The target is bacterial AcaC.

Target sequence: MNIGNSGTLGRWVTARHMALAGYITKIIMIETGLTYKQVRRLYQDLERDGYTLERKSRTFRGGATLIHSHTSKIQASLLMQLYFNIGGEAVLRSVNIKALNKAFRMYHAIRKEVPGMKGARWAPFDITDAWCLASELRSGDAMLEVCDNCKCTYFTSVNQRTCVECPFCKEQGRHGGGEKECA

Starting binder: AAEEMEELLKVVLKFLLKILKFFRKNNKKNKKNDSGDDDTRRRRRREERRMRRRLRIIIIRDLK

Predicted complex (target, then binder):
Amino acid sequence: MNIGNSGTLGRWVTARHMALAGYITKIIMIETGLTYKQVRRLYQDLERDGYTLERKSRTFRGGATLIHSHTSKIQASLLMQLYFNIGGEAVLRSVNIKALNKAFRMYHAIRKEVPGMKGARWAPFDITDAWCLASELRSGDAMLEVCDNCKCTYFTSVNQRTCVECPFCKEQGRHGGGEKECA
Amino acid sequence: AAEEMEELLKVVLKFLLKILKFFRKNNKKNKKNDSGDDDTRRRRRREERRMRRRLRIIIIRDLK
């Protein structure tokens, strides 16, 4: 149950916002408690009202799949930092859809302001991806960490096998006398 | 509310400056772009101020 959306009307308001933001049916059901038929009815009503609803990925992907490169690590870290700062510590116990939607919009706006984040290596997360990352924060399968070297906050899923360290630091040879960097 | 916005701005700007540094390192095939030029430093400062201004606009709009 989402914080602030415990009543029946509140669940429908949340579901409407989620549908307009492009969440898939199953995620809307999970976060609002509405049935499949209720969510389908909601989509039909919104389309009848003239909204163009973009279908997103139907496959849930965990952080280990979503974070497969330095660029996806940077983007997940940016998105989840926004989410955590907007939603507060409570996001570690429940998904805050309002905060997640705000973080998602900011993430995409920021991508537009940083020209280098637009190439093919910087494929953006969609809203389903964002929910999957937030869901891992709630379940304890992921965390925000602070790099000991550069003090950058970054996102790590416990299931990751690669890109587990700070995305900005490069490991330097400890025997060669260089400073340690995570990258 | 104003303090929350400023704290978010600080966190995000710090992260974005790391991203900009990351891009500079990835373009390091041209070593001439390093700190040997005062105009380069002034350009970086202007870019940072512009980024802060734009980020503030983004945060104000989307936190409402």

All structures and binding outcomes here are computed predictions, and experiments might show something different.

## Variant 1

Q: In the starting binder, our first template, V12 grazes target L78, L82 and I110; F22 meets I74, W122 and F168; I58 meets M106, A109 and I110; and L63 meets I86, M106 and K102. V12L/F22L/I58L/L63F: good or bad idea for binding?

A: Bad idea; predicted binding drops sharply. L22 leaves target I74 and W122, and F63 leaves I86 and M106. These losses may outweigh the closer packing of binder L12.

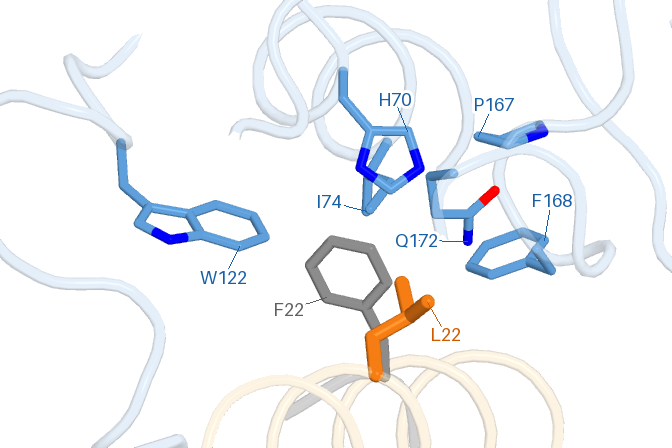
F22L, with the old side chain gray, the new one orange, and target residues including I74, W122 and F168 blue. Here and below, any dashes link polar atoms that lie close in one sampled model; the text goes by what most predictions agree on, which may be fewer bonds.

## Variant 2

Q: Binder L8 touches target N85 and M106, K18 touches C150 and F168, and N27 and K64 lack lasting contacts. Is L8F/K18Q/N27R/K64Q predicted to bind more strongly?

A: No, it is predicted to bind more weakly. F8 adds target L82 and I86, while Q18 trades C150 for C152. These contacts do not explain the decline.

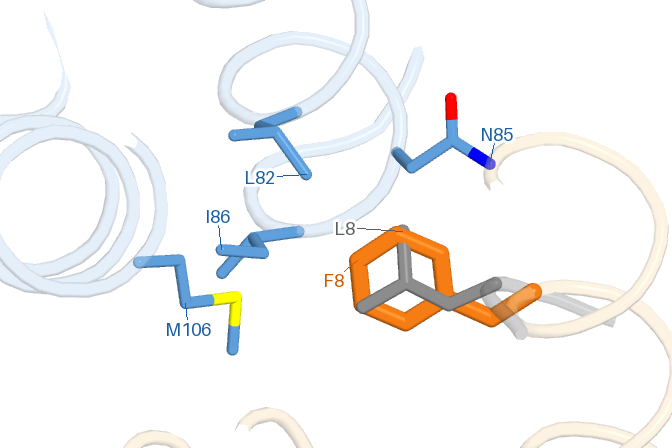
L8F beside target L82, N85, I86 and M106.

## Variant 3

Q: Binder K14 brushes target K151, and F22 rests against I74, W122 and F168. Does K14R/F22M improve binding?

A: Yes, a predicted improvement, and this becomes the template. M22 keeps target I74 and W122, while R14 has no stable partner. Flexible methionine may fit better than a ring, though neither edit is tested alone.

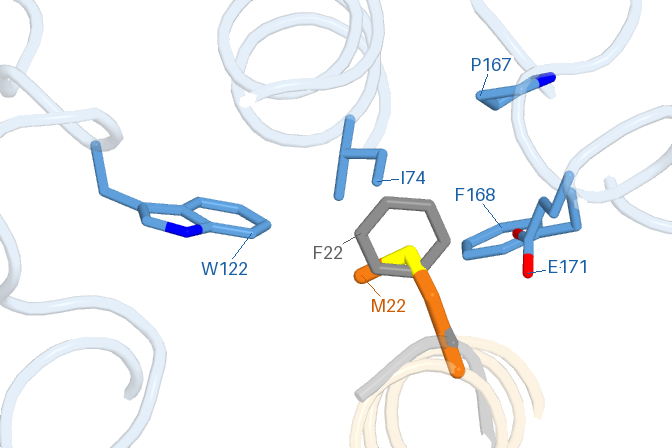
F22M beside target I74, W122 and F168.

## Variant 4

Q: Binder L8 meets target L82, N85 and M106, and F23 covers V114, G116, M117 and W122. Is L8V/F23N a good idea?

A: A bad one; predicted binding falls steeply, with no reliable placement on the target. Removing hydrophobic bulk at two distant points on binder helix 1 probably loosens it.

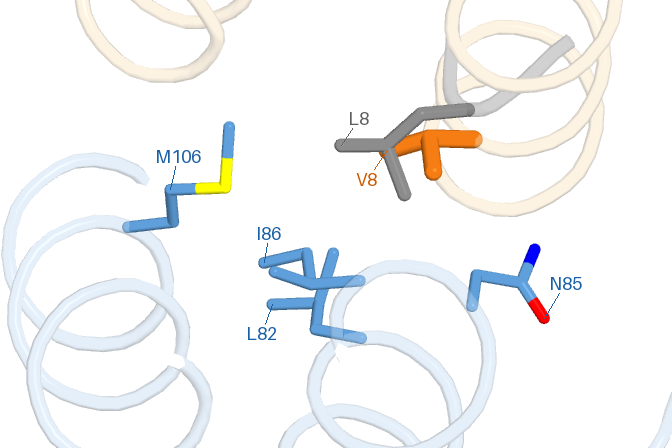
L8V with target L82, N85 and M106.

## Variant 5

Q: Binder F23 covers target V114, G116, M117 and W122, while M51 skims E113 and V114. Should F23Y/M51V bind more strongly?

A: No, modelled binding is weaker. Y23 shifts to target P115 and G116, V51 loses touch, and binder D62 loses its salt bridge to target R105. The added hydroxyl may suit this largely nonpolar loop poorly.

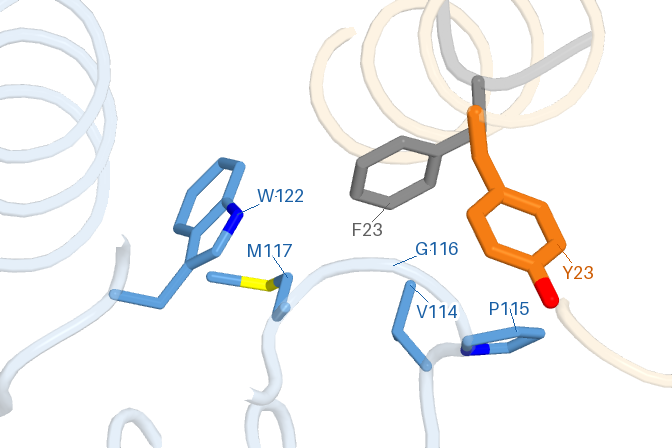
F23Y near target P115, G116, M117 and W122.

## Variant 6

Q: Binder L8 meets target L82, N85 and M106; F23 covers the G116 loop; R54 pairs with E113; and I59 grazes M106. Is L8M/F23I/R54Q/I59L an improvement?

A: No; predicted binding is neither better nor worse, so the template stays. M8 holds target L82 and N85, I23 keeps G116, M117 and W122, and Q54 touches E113 without a salt bridge. Preserved hydrophobic packing seems sufficient.

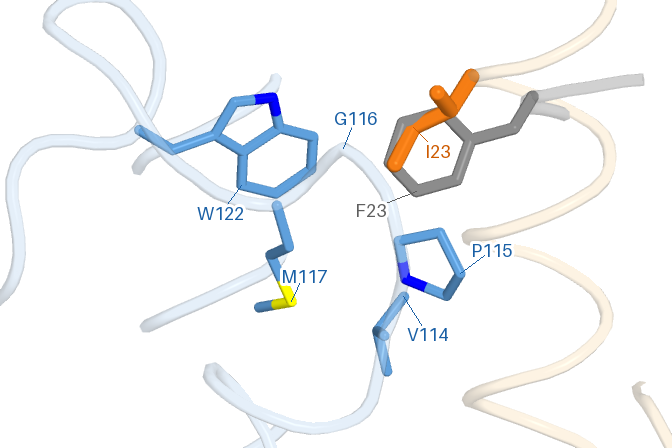
F23I near target G116, M117 and W122.

## Variant 7

Q: Binder L8 again sits by target L82, N85 and M106, and F23 along the G116 loop. L8F/F23L: good idea or bad?

A: Neither, really. Computed binding holds steady, and the template is unchanged. F8 adds target I86, while L23 keeps only G116. Both positions may accept other sizeable hydrophobic residues, or the effects may cancel.

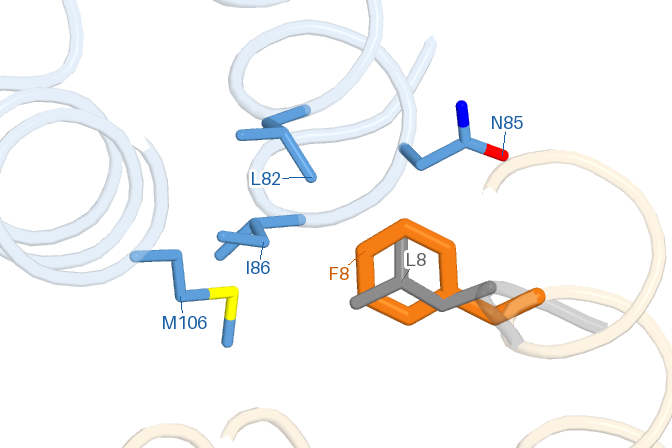
L8F among target L82, N85, I86 and M106.

## Variant 8

Q: Binder N26 has no regular contact, R54 pairs with target E113, I58 lies against M106, A109 and I110, and I59 brushes M106. Is N26Y/R54G/I58M/I59W predicted to bind more strongly?

A: No, far more weakly, and no dependable complex is predicted. Glycine may destabilize binder helix 3 and tryptophan may crowd it, but the blame cannot be assigned.

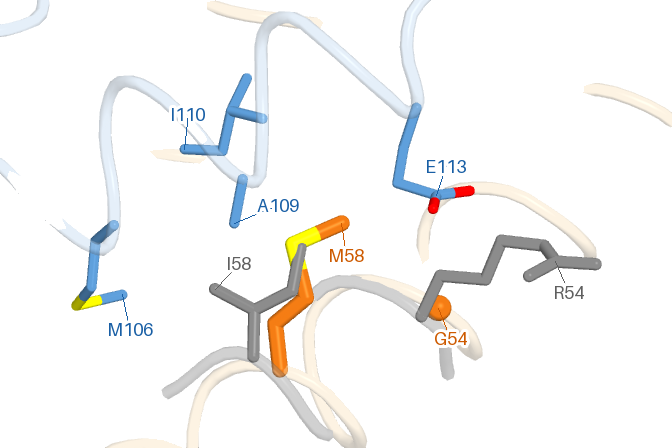
I58M and R54G with target M106, A109, I110 and E113.

## Variant 9

Q: Binder N26 is unengaged, R54 pairs with target E113, L55 touches I110, and L63 meets I86, M106 and K102. Does N26Q/R54G/L55I/L63M improve binding?

A: No; predicted binding is comparable, and the template stands. I55 touches target I110 and E113, M63 preserves leucine's contacts, and G54 hardly reaches E113. That salt bridge looks dispensable, and R54G alone probably does not explain variant 8.

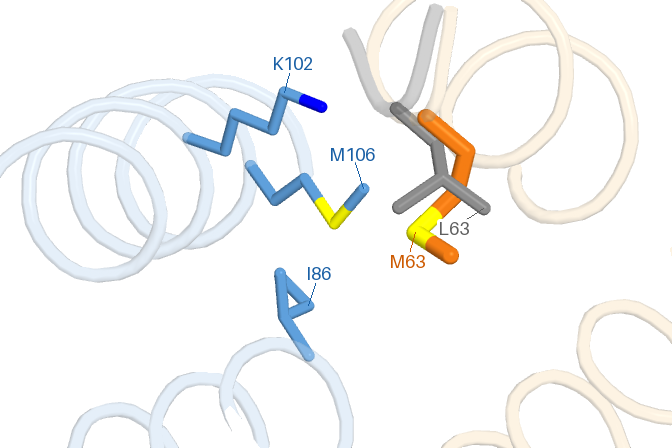
L63M beside target I86, K102 and M106.

## Variant 10

Q: Binder F15 nestles among target I74, S77, L78, C152 and F168. K18 lies along target C150, C152 and F168, hydrogen-bonding to the C150 backbone. F15L/K18W: good idea or bad?

A: Bad idea; expected binding plunges, and the binder's position becomes uncertain. Leucine may underfill the ring's pocket, tryptophan may be too bulky, or both.

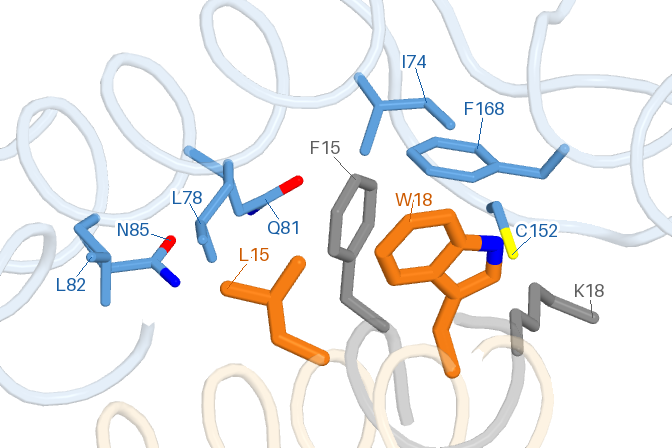
F15L and K18W with target I74, L78, C152 and F168.

## Variant 11

Q: Binder K18 contacts target C150, C152 and F168, and M51 grazes E113 and V114. Should K18W/M51V bind more strongly?

A: No, it is predicted to bind much more weakly, again without a credible bound arrangement. K18W, shared with variant 10, is the likeliest cause, although M51V also appears in an earlier setback.

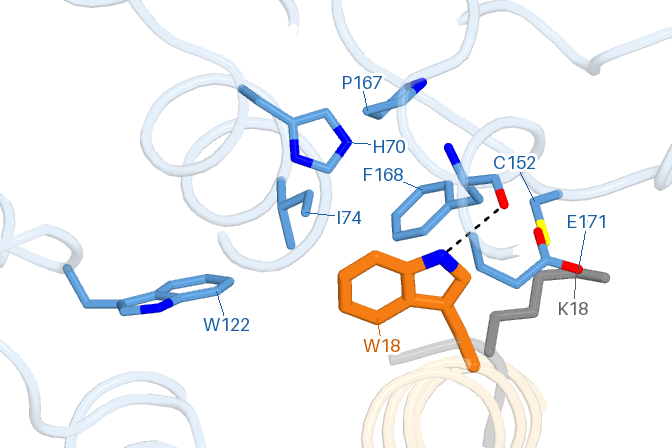
K18W with target I74, C152 and F168.

## Variant 12

Q: Binder V11 skims target Q81 and N85, M22 meets I74 and W122, N26 is free, and D62 pairs with R105 and touches M106. Is V11S/M22R/N26W/D62I an improvement?

A: No, a large predicted regression. S11 hydrogen-bonds to target Q81, I62 meets K102, R105 and M106, and R22 abandons I74 and W122 to bond with H70 and the P167 backbone. New hydrogen bonds apparently fail to repay lost hydrophobic packing.

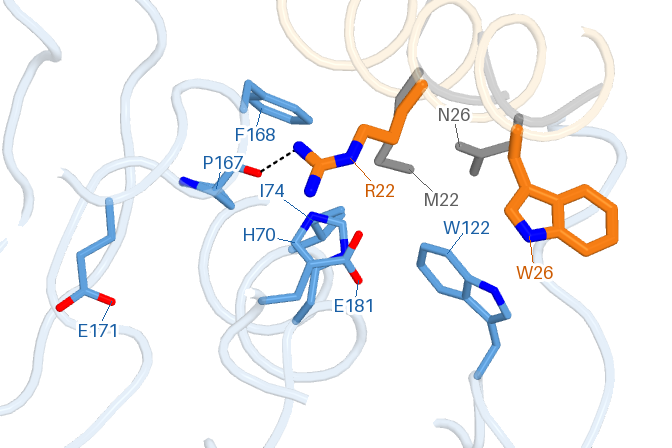
M22R and N26W with target H70, I74, W122 and P167.

## Variant 13

Q: Binder L8 touches target L82, N85 and M106, while L17 has no persistent target contact. L8F/L17T: good idea or bad?

A: Bad idea; computed binding drops greatly. F8 exchanges target M106 for I86, and binder I58 slips off target M106 and I110. Since variant 7 tolerates L8F, suspicion falls on threonine, a poorer helix former than leucine.

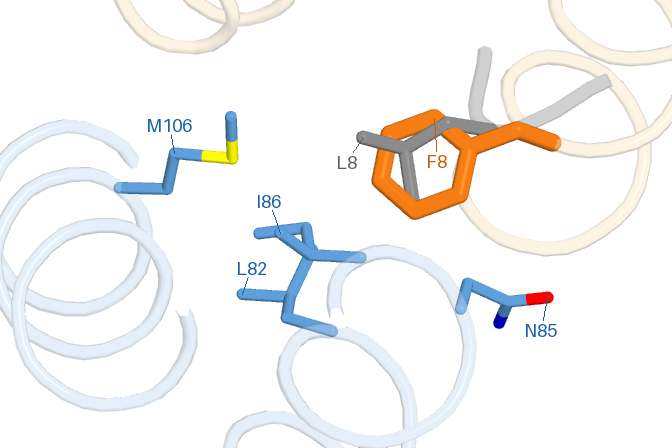
L8F near target L82, N85, I86 and M106.

## Variant 14

Q: Binder L8 rests on target L82, N85 and M106, and N26 has no partner. Is L8V/N26T predicted to bind more strongly?

A: No, the prediction is much weaker binding. V8 scarcely reaches those residues, and binder F15, L55 and I58 each lose packing. Valine is probably too short, consistent with variant 4, though N26T may contribute.

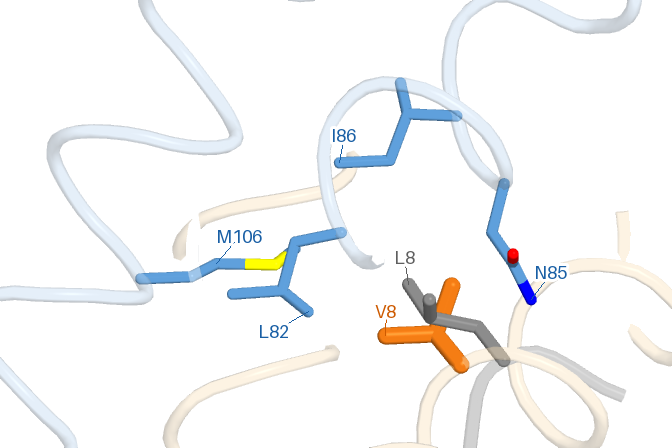
L8V beside target L82, N85 and M106.

## Variant 15

Q: Binder K18 meets target C150, C152 and F168; I19 meets I74 and F168; K29 is unengaged; and D62 pairs with R105 and touches M106. Does K18Q/I19L/K29R/D62F improve binding?

A: Yes, a modelled improvement, and it becomes the template. Q18 keeps lysine's packing without its hydrogen bond, L19 adds target M117, and F62 covers R105, M106 and A109. Broader nonpolar contact plausibly outweighs the lost salt bridge, but no single edit can claim the gain.

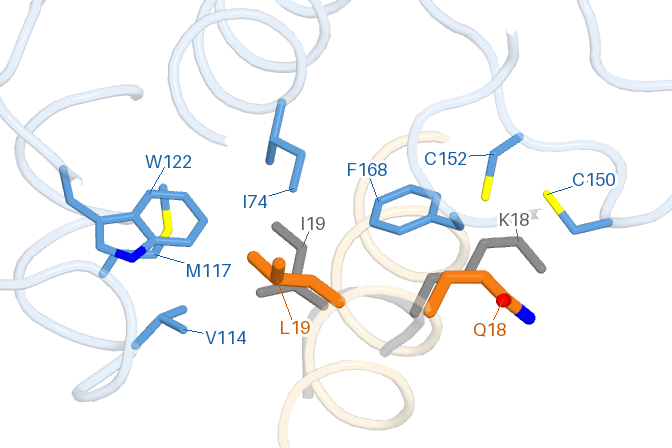
I19L and K18Q with target I74, M117, C150, C152 and F168.

## Variant 16

Q: Binder L8 meets target L82 and N85; Q18 meets C150, C152 and F168; R54 pairs with E113; and I59 touches M106. L8N/Q18T/R54K/I59V: good idea or bad?

A: Bad idea; predicted binding drops. N8 loses target L82, T18 loses C150, K54 only grazes E113, and binder I58 leaves target M106 and I110. The shorter or more polar replacements probably fill the interface less well.

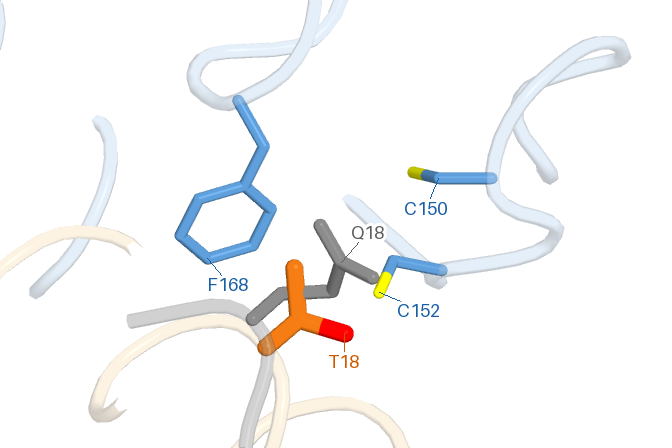
Q18T beside target C150, C152 and F168.

## What the predictions favor

The best design is variant 15, which carries K14R/K18Q/I19L/F22M/K29R/D62F. Its interface is confidently modelled, and it is predicted to bind better than the start.

Final binder: AAEEMEELLKVVLRFLLQLLKMFRKNNKRNKKNDSGDDDTRRRRRREERRMRRRLRIIIIRFLK

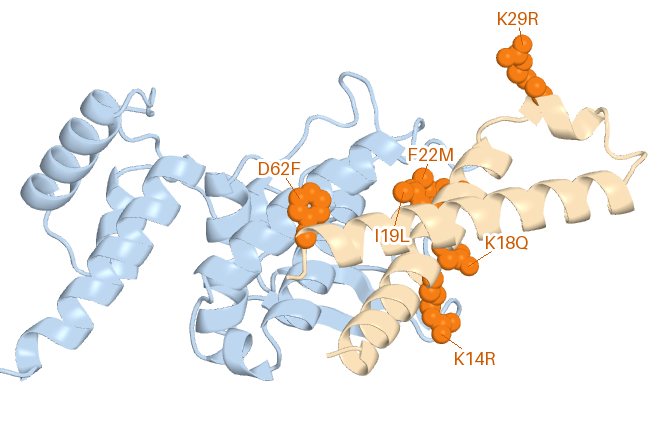
The final complex, with the target pale blue, the binder pale orange, and side chains that differ from the start as orange spheres.

The predictions favor a largely hydrophobic face on two binder helices, though every edit is judged in combination. On helix 1, position 8 suits leucine, or perhaps methionine or phenylalanine, against target L82 and N85. Binder F15, L19 and M22 surround target I74, a long, slender glutamine or lysine at 18 follows target C150 and F168, and a nonpolar residue at 23 covers the target's G116 loop.

On helix 3 and just beyond, binder L55, I58, I59, F62 and L63 supply hydrophobic packing across target I86, M106, A109 and I110. Salt bridges to target R105 and E113 appear optional.

The predictions disfavor designs with valine or asparagine at binder position 8, tryptophan at 18, arginine at 22, or polar groups at 23. They also suggest caution about shrinking binder F15 or placing a poor helix former at 17, even though that position makes no lasting contact with the target.